The starting design is a 112-residue nanobody (VHH) paired with a DUF4253 domain-containing protein from Actinomycetes, and modelling finds no dependable way for it to sit on that target. Every structure and binding outcome here comes from computation, not from experiment.

Target sequence: MTLRDDVVQMMRDRAAARVWLTTLASPTSDFDELAIAAGLAPLGRAWVSVDGGRAEHFLAGLLRVDLAYKSEVMPEHRAEWLASEFVRAFGRYDVRFATNSPDLPDRFPFGWTPATGLAFDAGLAVIGRHGAAIYWVGDED

Starting design: EVQLVESGGGLVQAGGSLRLSCVASGIIIEDHDMAWYRQPPGNERDWVATIYDDKKYYADSVKGRFTVSRDNAKNTLYLQMNSLEPEDTATYYCWDQDNIIWGQGTLVTVSS

A model of the two together, with the target as the first chain:
């Protein structure tokens, strides 16, 4: 696993949310098992597969704004840098990404499948050849 | 209209067992991804167990003690809770992921 400690800490410190961040040193083939390892509900068939570019845009938005009101909680440049670091950490090839929504979290409308019991939640899962990670934020109403 | 009605909660001593039921109407429970969540007093609602297709998943805190199952003929989801601990005290909710619908909950209290 190649995700830097300072990136992990900054993503854990994302304001105005409960944060789930879990990394695995061994690959898993199953997004549901990755979610469970993080303490999140499995999504089953509701996982939305996305490519790396979409994953990066999704995660940058998720880091930048709160889910309920889309108010900025992090500067755009920092959110983009963290998203790039997270998405790139597991290689360029043989890597899969999935979210809980077909929409972007920094825009309306935003529909999602919950992985938590909170009023709003969203996240990104990454499975690479040599490891995996999942980042999730949840927000109360 | 989809409705989920939980029952079977109550007061039990630590080490005891309870079986929760969730009767569904307006859906065929066999065709849906179903789950149990719980909300401890003063805390957030947390995921407990999920059943879909031929797979069952459990939160680490309940694995080996709780079993999710369903009876398709009765259109009912179950949660068998064994070796209960005081930290299992919570309101337990049935969840239909496909319709984004919660039940009203059933309270479980585990006394030490």
């Amino acid at each position: 696993m190649t995700l830097r400690d300072d990136v992990v800490q900054m993503m854990r410190d994302r304001a105005a949310a409960r944060v789930w961040l879990t990394t695995l040193a061994s690959p898993t083939s199953d997004f549901d098992e990755l979610a469970i390892a993080a303490g999140l509900a499995p999504l089953g068939r509701a996982w939305v597969s996305v490519d790396g570019g979409r994953a990066e845009h999704f995660l940058a938005g998720l880091l930048r704004v709160d889910l309920a009101y889309k108010s900025e909680v992090m500067p755009e440049h920092r959110a983009e840098w963290l998203a790039s670091e997270f998405v790139r950490a597991f290689g360029r090839y043989d890597v899969r990404f999935a979210t809980n929504s077909p929409d972007l979290p920094d825009r309306f409308p935003f529909g999602w499948t919950p992985a938590t019991g909170l009023a709003f939640d969203a996240g990104l899962a990454v499975i690479g050849r040599h490891g995996a990670a999942i980042y999730w934020v949840g927000d109360e109403d | 209209e989809v409705q989920l009605v939980e029952s079977g909660g109550g007061l039990v001593q630590a080490g005891g067992s309870l079986r929760l039921s969730c009767v569904a109407s307006g859906i065929i429970i066999e065709d849906h991804d179903m789950a149990w969540y719980r909300q401890p007093p003063g805390n957030e609602r947390d995921w407990v167990a999920t059943i879909y297709d031929d797979k069952k998943y459990y939160a680490d805190s309940v694995k080996g003690r709780f079993t999710v199952s369903r009876d398709n003929a009765k259109n009912t989801l179950y949660l068998q809770m064994n070796s209960l601990e005081p930290e299992d005290t919570a309101t337990y909710y049935c969840w239909d992921q496909d319709n984004i619908i919660w039940g009203q909950g059933t309270l479980v209290t585990v006394s030490s």

Residues are numbered sequentially along each chain, not by an antibody scheme. Each variant is made from, and compared with, the working design, meaning the best one so far.

The first mutation is Y57L, in the binder's CDR2. With no settled pose, the original tyrosine has no contacts that can be assigned to it. The prediction is that Y57L may render the binder far more potent at binding the target than the starting design. The nanobody now takes up a defined position, with L57 resting against target D32, I36 and P42. A compact, branched hydrocarbon probably fits the nonpolar surface of I36 and P42 better than a long aromatic side chain tipped with a hydroxyl. This variant becomes the working design.

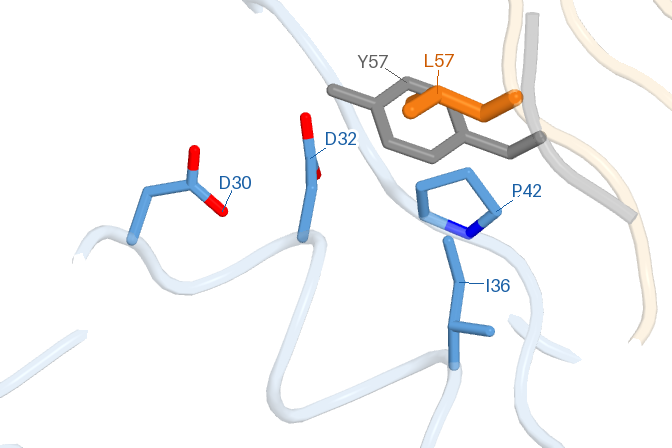
Y57L is shown with the old side chain in gray, the new one in orange, and target D30, D32, I36 and P42 in blue. Throughout, dashed lines are the polar contacts of just the one model drawn; the description keeps to bonds found in a majority of the models.

H32N changes a CDR1 histidine that only grazes target R45. It yields a binder predicted to grip the target less firmly than the working design. N32 finds no lasting partner, and its neighbours let go of target R45: the hydrogen bonds from binder D33 and the backbone of binder D31 disappear, as does the contact from binder Y52. Elsewhere, binder D46 gains a salt bridge to target R18 and binder I100 meets target P114, without making up the loss. The histidine may help shape the loop around the arginine, and it is kept.

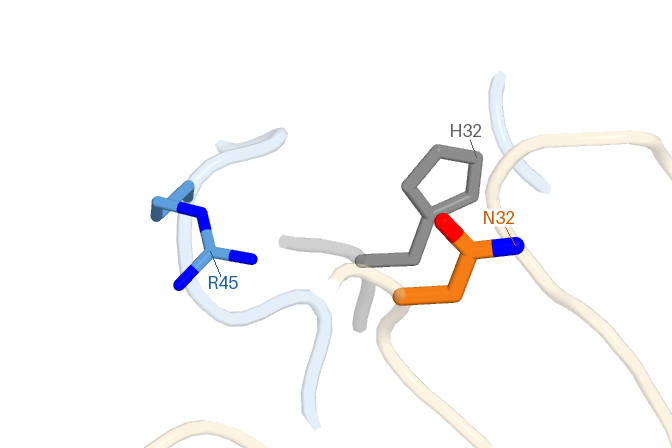
H32N is shown beside target R45.

D53W replaces a CDR2 aspartate that forms a salt bridge with target R45. In this binder, the mutation sharply reduces predicted binding, and the complex no longer has a reliable arrangement. Tryptophan removes the negative charge that paired with the arginine and adds a bulky ring system, and either could contribute. The working design keeps D53.

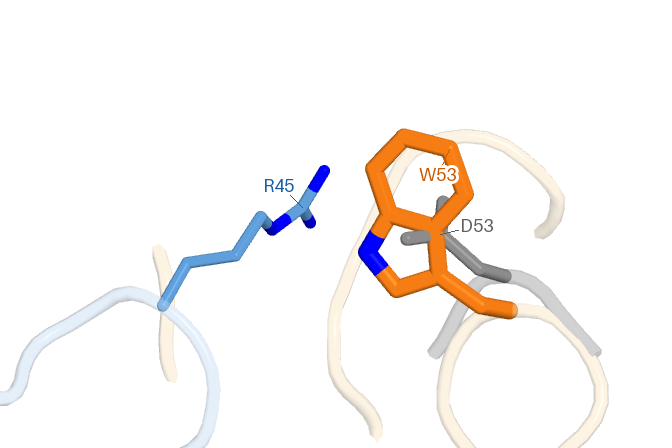
D53W is shown with target R45.

D33Y alters a CDR1 aspartate that lies against target R45, forms a salt bridge with it and hydrogen bonds to its backbone. In the presence of D33Y, modelled binding appears enhanced. Y33 lies along target P42, L43 and G44 and hydrogen bonds to the backbone of P42. The binder's own R45, in the framework, also gains a backbone-to-backbone hydrogen bond with target G117, while binder Y52 comes away from target R45 and binder L57 from target D32. Covering this uncharged stretch of loop seems to be worth more than the charge pair it replaces. D33Y joins Y57L in the working design.

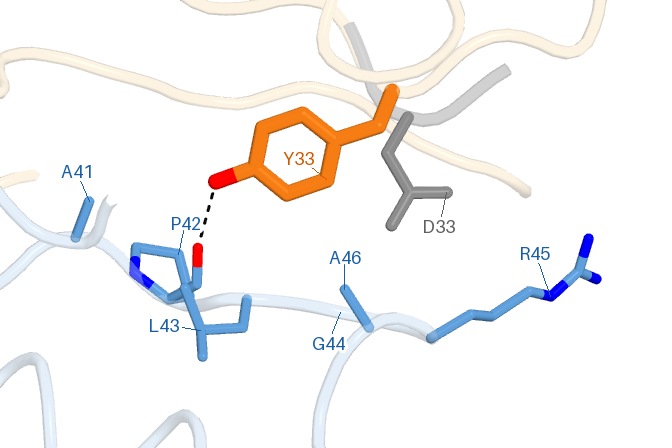
D33Y is shown against the target loop from A41 to A46.

T50D changes a CDR2 threonine that rests on target P42. By the calculations, it may leave the binder far less potent than the working design. No trustworthy pose remains to inspect. A likely cause is that a carboxylate is costly to strip of water, and the nonpolar ring of a proline offers it nothing in return. T50 stays.

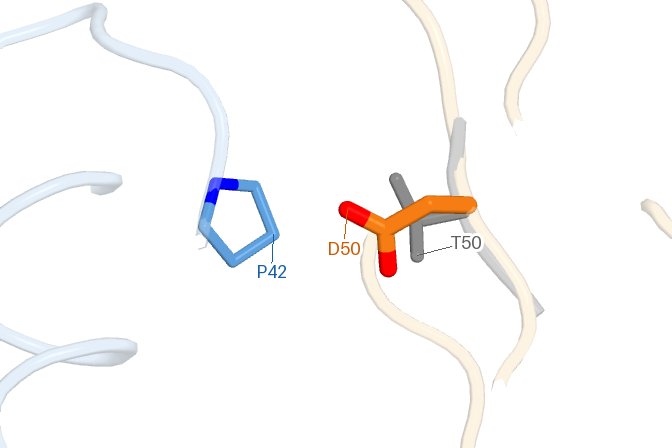
The T50D variant is laid onto the earlier design's pose, with target P42 drawn.

T50V acts on the same threonine over target P42, exchanging its hydroxyl for a methyl group. The resulting binder is expected to grip the target about as firmly as the working design. V50 keeps the proline contact, and binder W47 now touches target L40 and hydrogen bonds to its backbone, with no clear net benefit. Valine and threonine are nearly the same shape, which suggests that fit matters more here than the hydroxyl. The mutation is not carried forward.

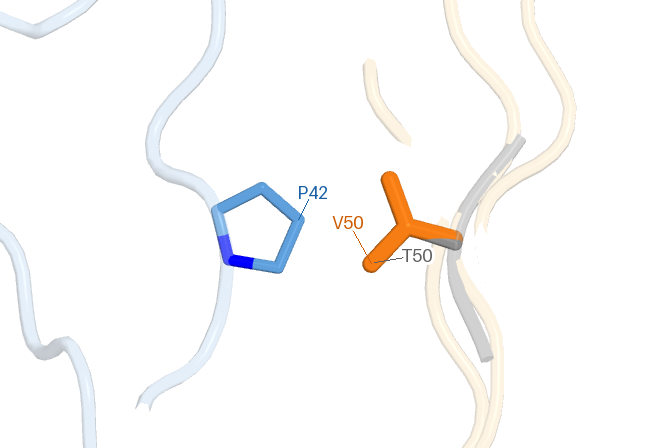
T50V is shown next to target P42.

T50H puts an imidazole ring in place of that threonine, again at the contact with target P42. In this binder, it greatly reduces computed binding, and the nanobody cannot be placed with confidence. Taken with aspartate and valine, histidine points to a tight space that accepts a small, neutral side chain but tolerates neither a negative charge nor a larger polar ring. The working design is unchanged.

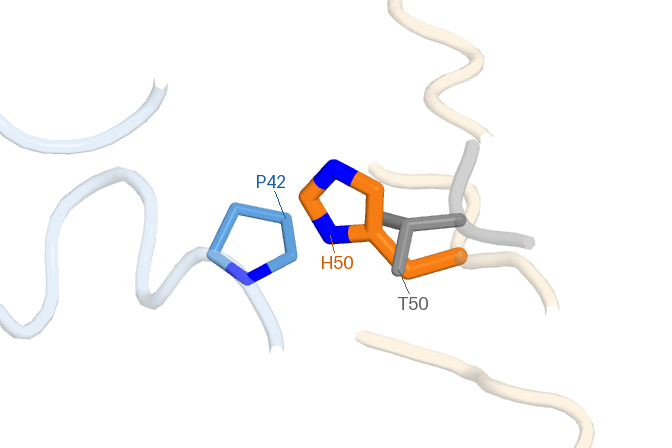
T50H is shown with target P42.

Y58S removes the aromatic ring from a CDR2 position that only brushes target I36. With Y58S present, predicted binding appears essentially unaffected. Serine makes similarly faint contact with I36, so the ring probably contributes little to the interface, even though it is next in sequence to binder L57. Adjacent side chains can point in quite different directions. Y58 is retained.

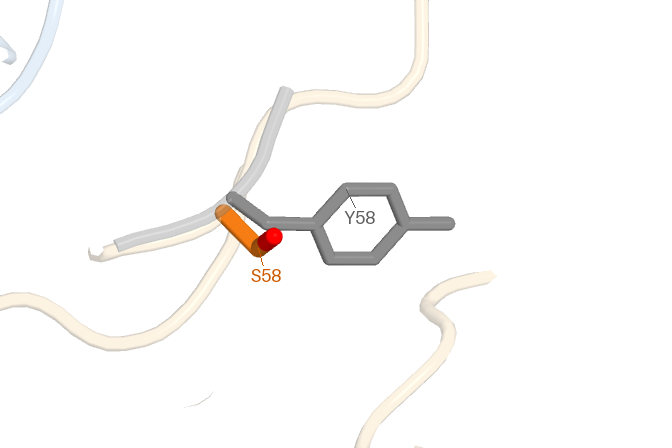
Y58S is shown alone, with no target residue near enough to be drawn.

Y52M replaces a CDR2 tyrosine that hydrogen bonds to target D32 and leans on target G44. Modelling suggests that it may leave the binder about as potent as the working design. M52 gives up the hydrogen bond and lies against target P42 and G44. Binder Y33 changes partners too, gaining target R45 while losing its contact with L43 and both its packing and its hydrogen bond at P42. The flexible methionine may take over some of the coverage of the proline, so that gains and losses roughly cancel. The working design keeps Y52.

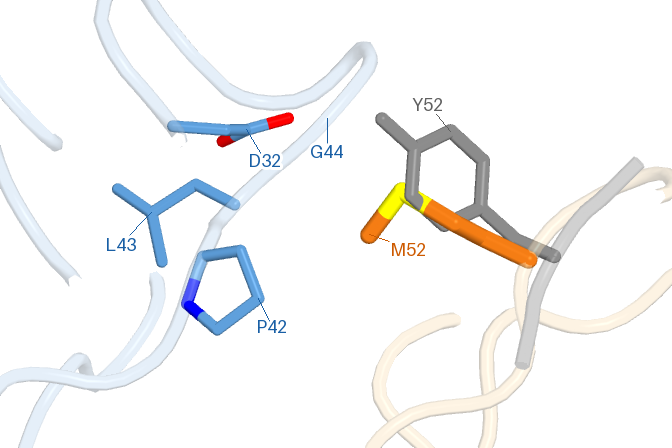
Y52M is shown among target D32, P42, L43 and G44.

Q97Y changes a CDR3 glutamine that hydrogen bonds to the backbone of target L43 and sits against target T113. It yields a binder computed to grip the target far less firmly than the working design. The nanobody adopts a different pose, in which Y97 hydrogen bonds to target D6 and touches target M10 and W81. These contacts belong to a poorer arrangement and should not be read as additions to the old interface. The ring probably cannot reproduce the glutamine's fit beside L43, and Q97 stays.

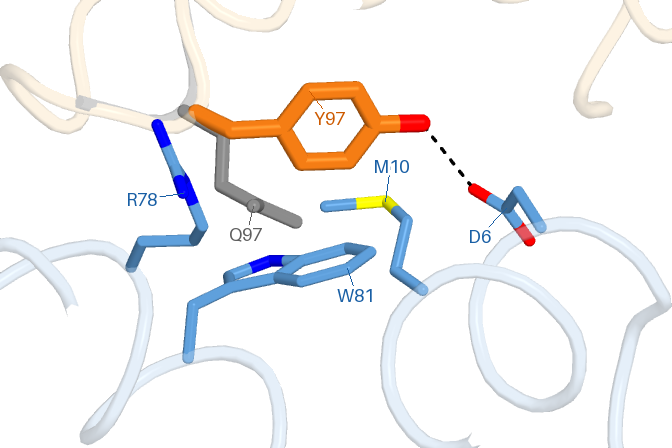
Q97Y is shown with the old binder laid onto the new pose, near target D6, M10, R78 and W81.

D53Q puts a neutral amide in place of the CDR2 aspartate that pairs with target R45. In this binder, the mutation reduces predicted binding. Q53 makes no persistent contact with the target, and a new salt bridge between binder K55 and target D30 does not compensate. Glutamine is much less bulky than tryptophan and still falls short, which suggests that the negative charge itself matters here. D53 is kept.

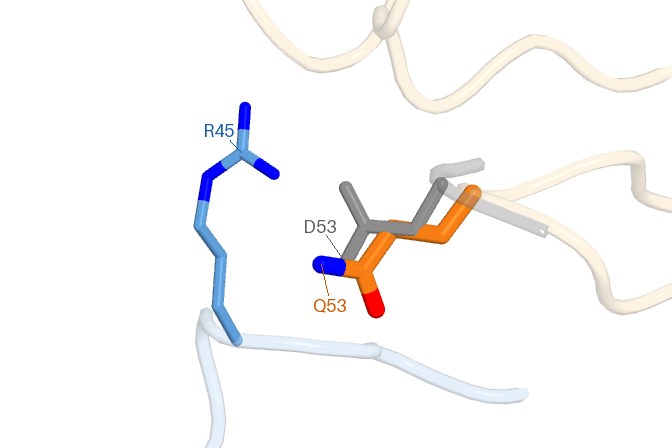
D53Q is shown near target R45.

Y33K replaces the CDR1 tyrosine that covers target P42, L43 and G44 and hydrogen bonds to the P42 backbone. In its presence, modelled binding appears greatly diminished. K33 touches only target L43. Binder E44 shifts from target L118 to R18, and binder R45 loses its backbone hydrogen bond to target G117. Binder W47 picks up target L40 and binder Q97 bonds to the backbone of target P114, but neither rescues the variant. A positive charge is plausibly unwelcome against this uncharged stretch, so close to target R45. The mutation is dropped.

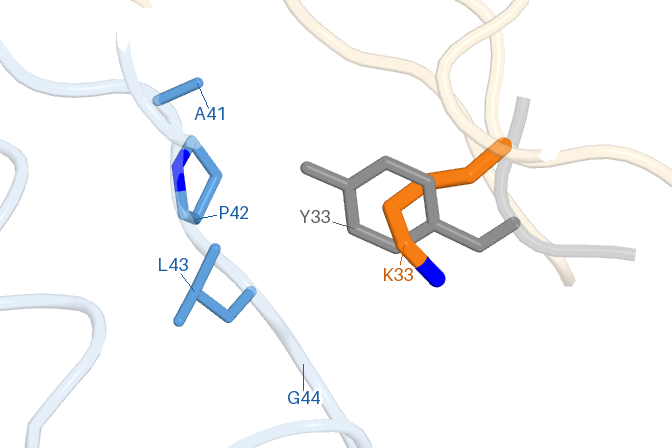
Y33K is shown with target A41, P42, L43 and G44.

Q97E turns the CDR3 amide that contacts target T113 and the L43 backbone into a carboxylate of almost the same shape. The prediction is that it may render the binder far less potent than the working design, and no credible pose emerges. Glutamine can donate a hydrogen bond to a backbone carbonyl, whereas charged glutamate cannot. Losing that donor, burying a charge, or both could account for the result. Q97 remains.

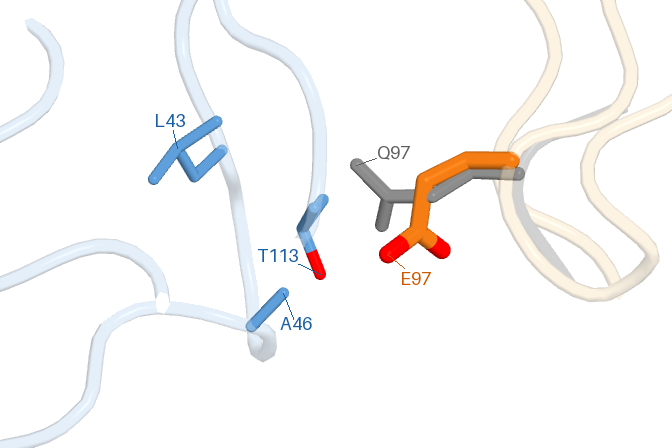
The Q97E variant is laid onto the earlier design's pose, beside target L43, A46 and T113.

Y33L puts an aliphatic side chain in place of the tyrosine that spans target P42 to G44 and bonds to the P42 backbone. It yields a binder predicted to grip the target more firmly than the working design. L33 nestles against target L43, without the tyrosine's hydrogen bond or its other contacts, so the contacts alone do not explain the gain. Lysine touches the same residue and fares much worse, which suggests that the position prefers an uncharged, hydrophobic side chain, with leucine perhaps fitting more easily than tyrosine. Y33L enters the working design.

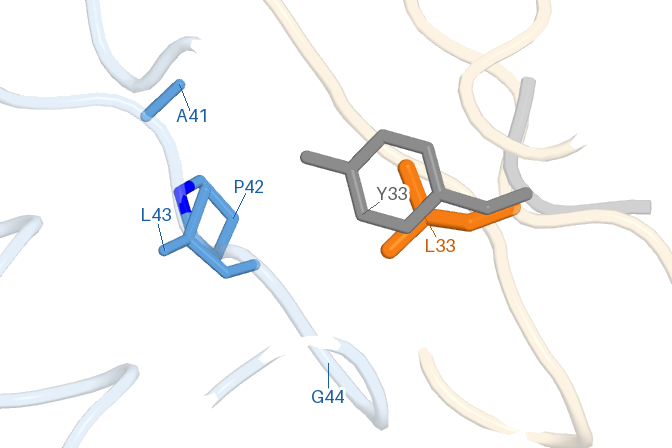
Y33L is shown alongside target A41, P42, L43 and G44.

Q97T shortens the CDR3 glutamine that reaches the backbone of target L43 and rests on target T113. In this binder, it severely reduces expected binding, leaving no well-defined complex. Threonine is neutral and polar but probably too short to make the same hydrogen bond. Together with tyrosine and glutamate, it implies that both the length and the amide of glutamine matter. The mutation is not kept.

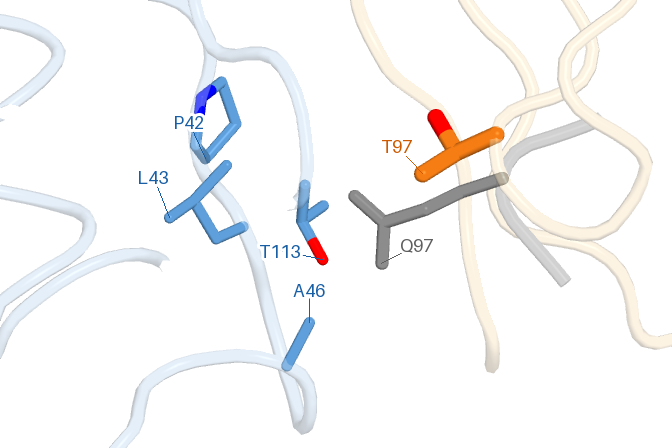
Q97T is shown with target P42, L43, A46 and T113.

The best design overall carries D33L/Y57L, with position 33 reached by way of tyrosine, and it is predicted to bind far better than the starting design, in a confidently modelled pose.

Final design: EVQLVESGGGLVQAGGSLRLSCVASGIIIEDHLMAWYRQPPGNERDWVATIYDDKKLYADSVKGRFTVSRDNAKNTLYLQMNSLEPEDTATYYCWDQDNIIWGQGTLVTVSS

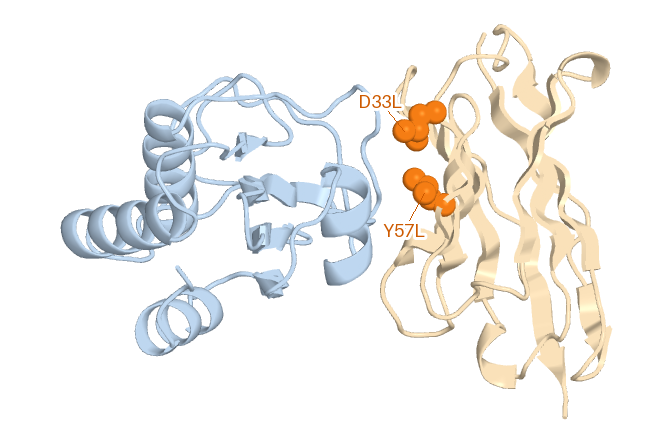
The whole final complex is shown with the target in pale blue, the binder in pale orange, and the side chains that differ from the start as orange spheres.

The predictions favor a binder that covers target I36 and the loop from P42 to G44 with moderately sized, uncharged side chains. That means leucine at binder position 57 against I36 and P42, leucine at 33 against L43, and a small branched threonine or valine at 50 over P42. Around these, they favor specific polar partners: aspartate at 53 for target R45, glutamine at 97 for the backbone of target L43, and histidine at 32, which may help the backbone of binder D31 hold target R45.

The rest of the modelled interface comes largely from residues that no variant tests. Binder W47 lies on target I36, A41 and P42, binder W95 on target P114, binder Y37 on target T116 and G117, and binder R45 on target G117, while binder E44 pairs with target R18 and touches target L118. There is some latitude at binder positions 52 and 58, which accept methionine and serine respectively. The predictions disfavor aspartate and especially lysine at 33, a negative charge or a bulky ring at 50, loss of the negative charge at 53, and a larger, shorter or acidic replacement for the glutamine at 97.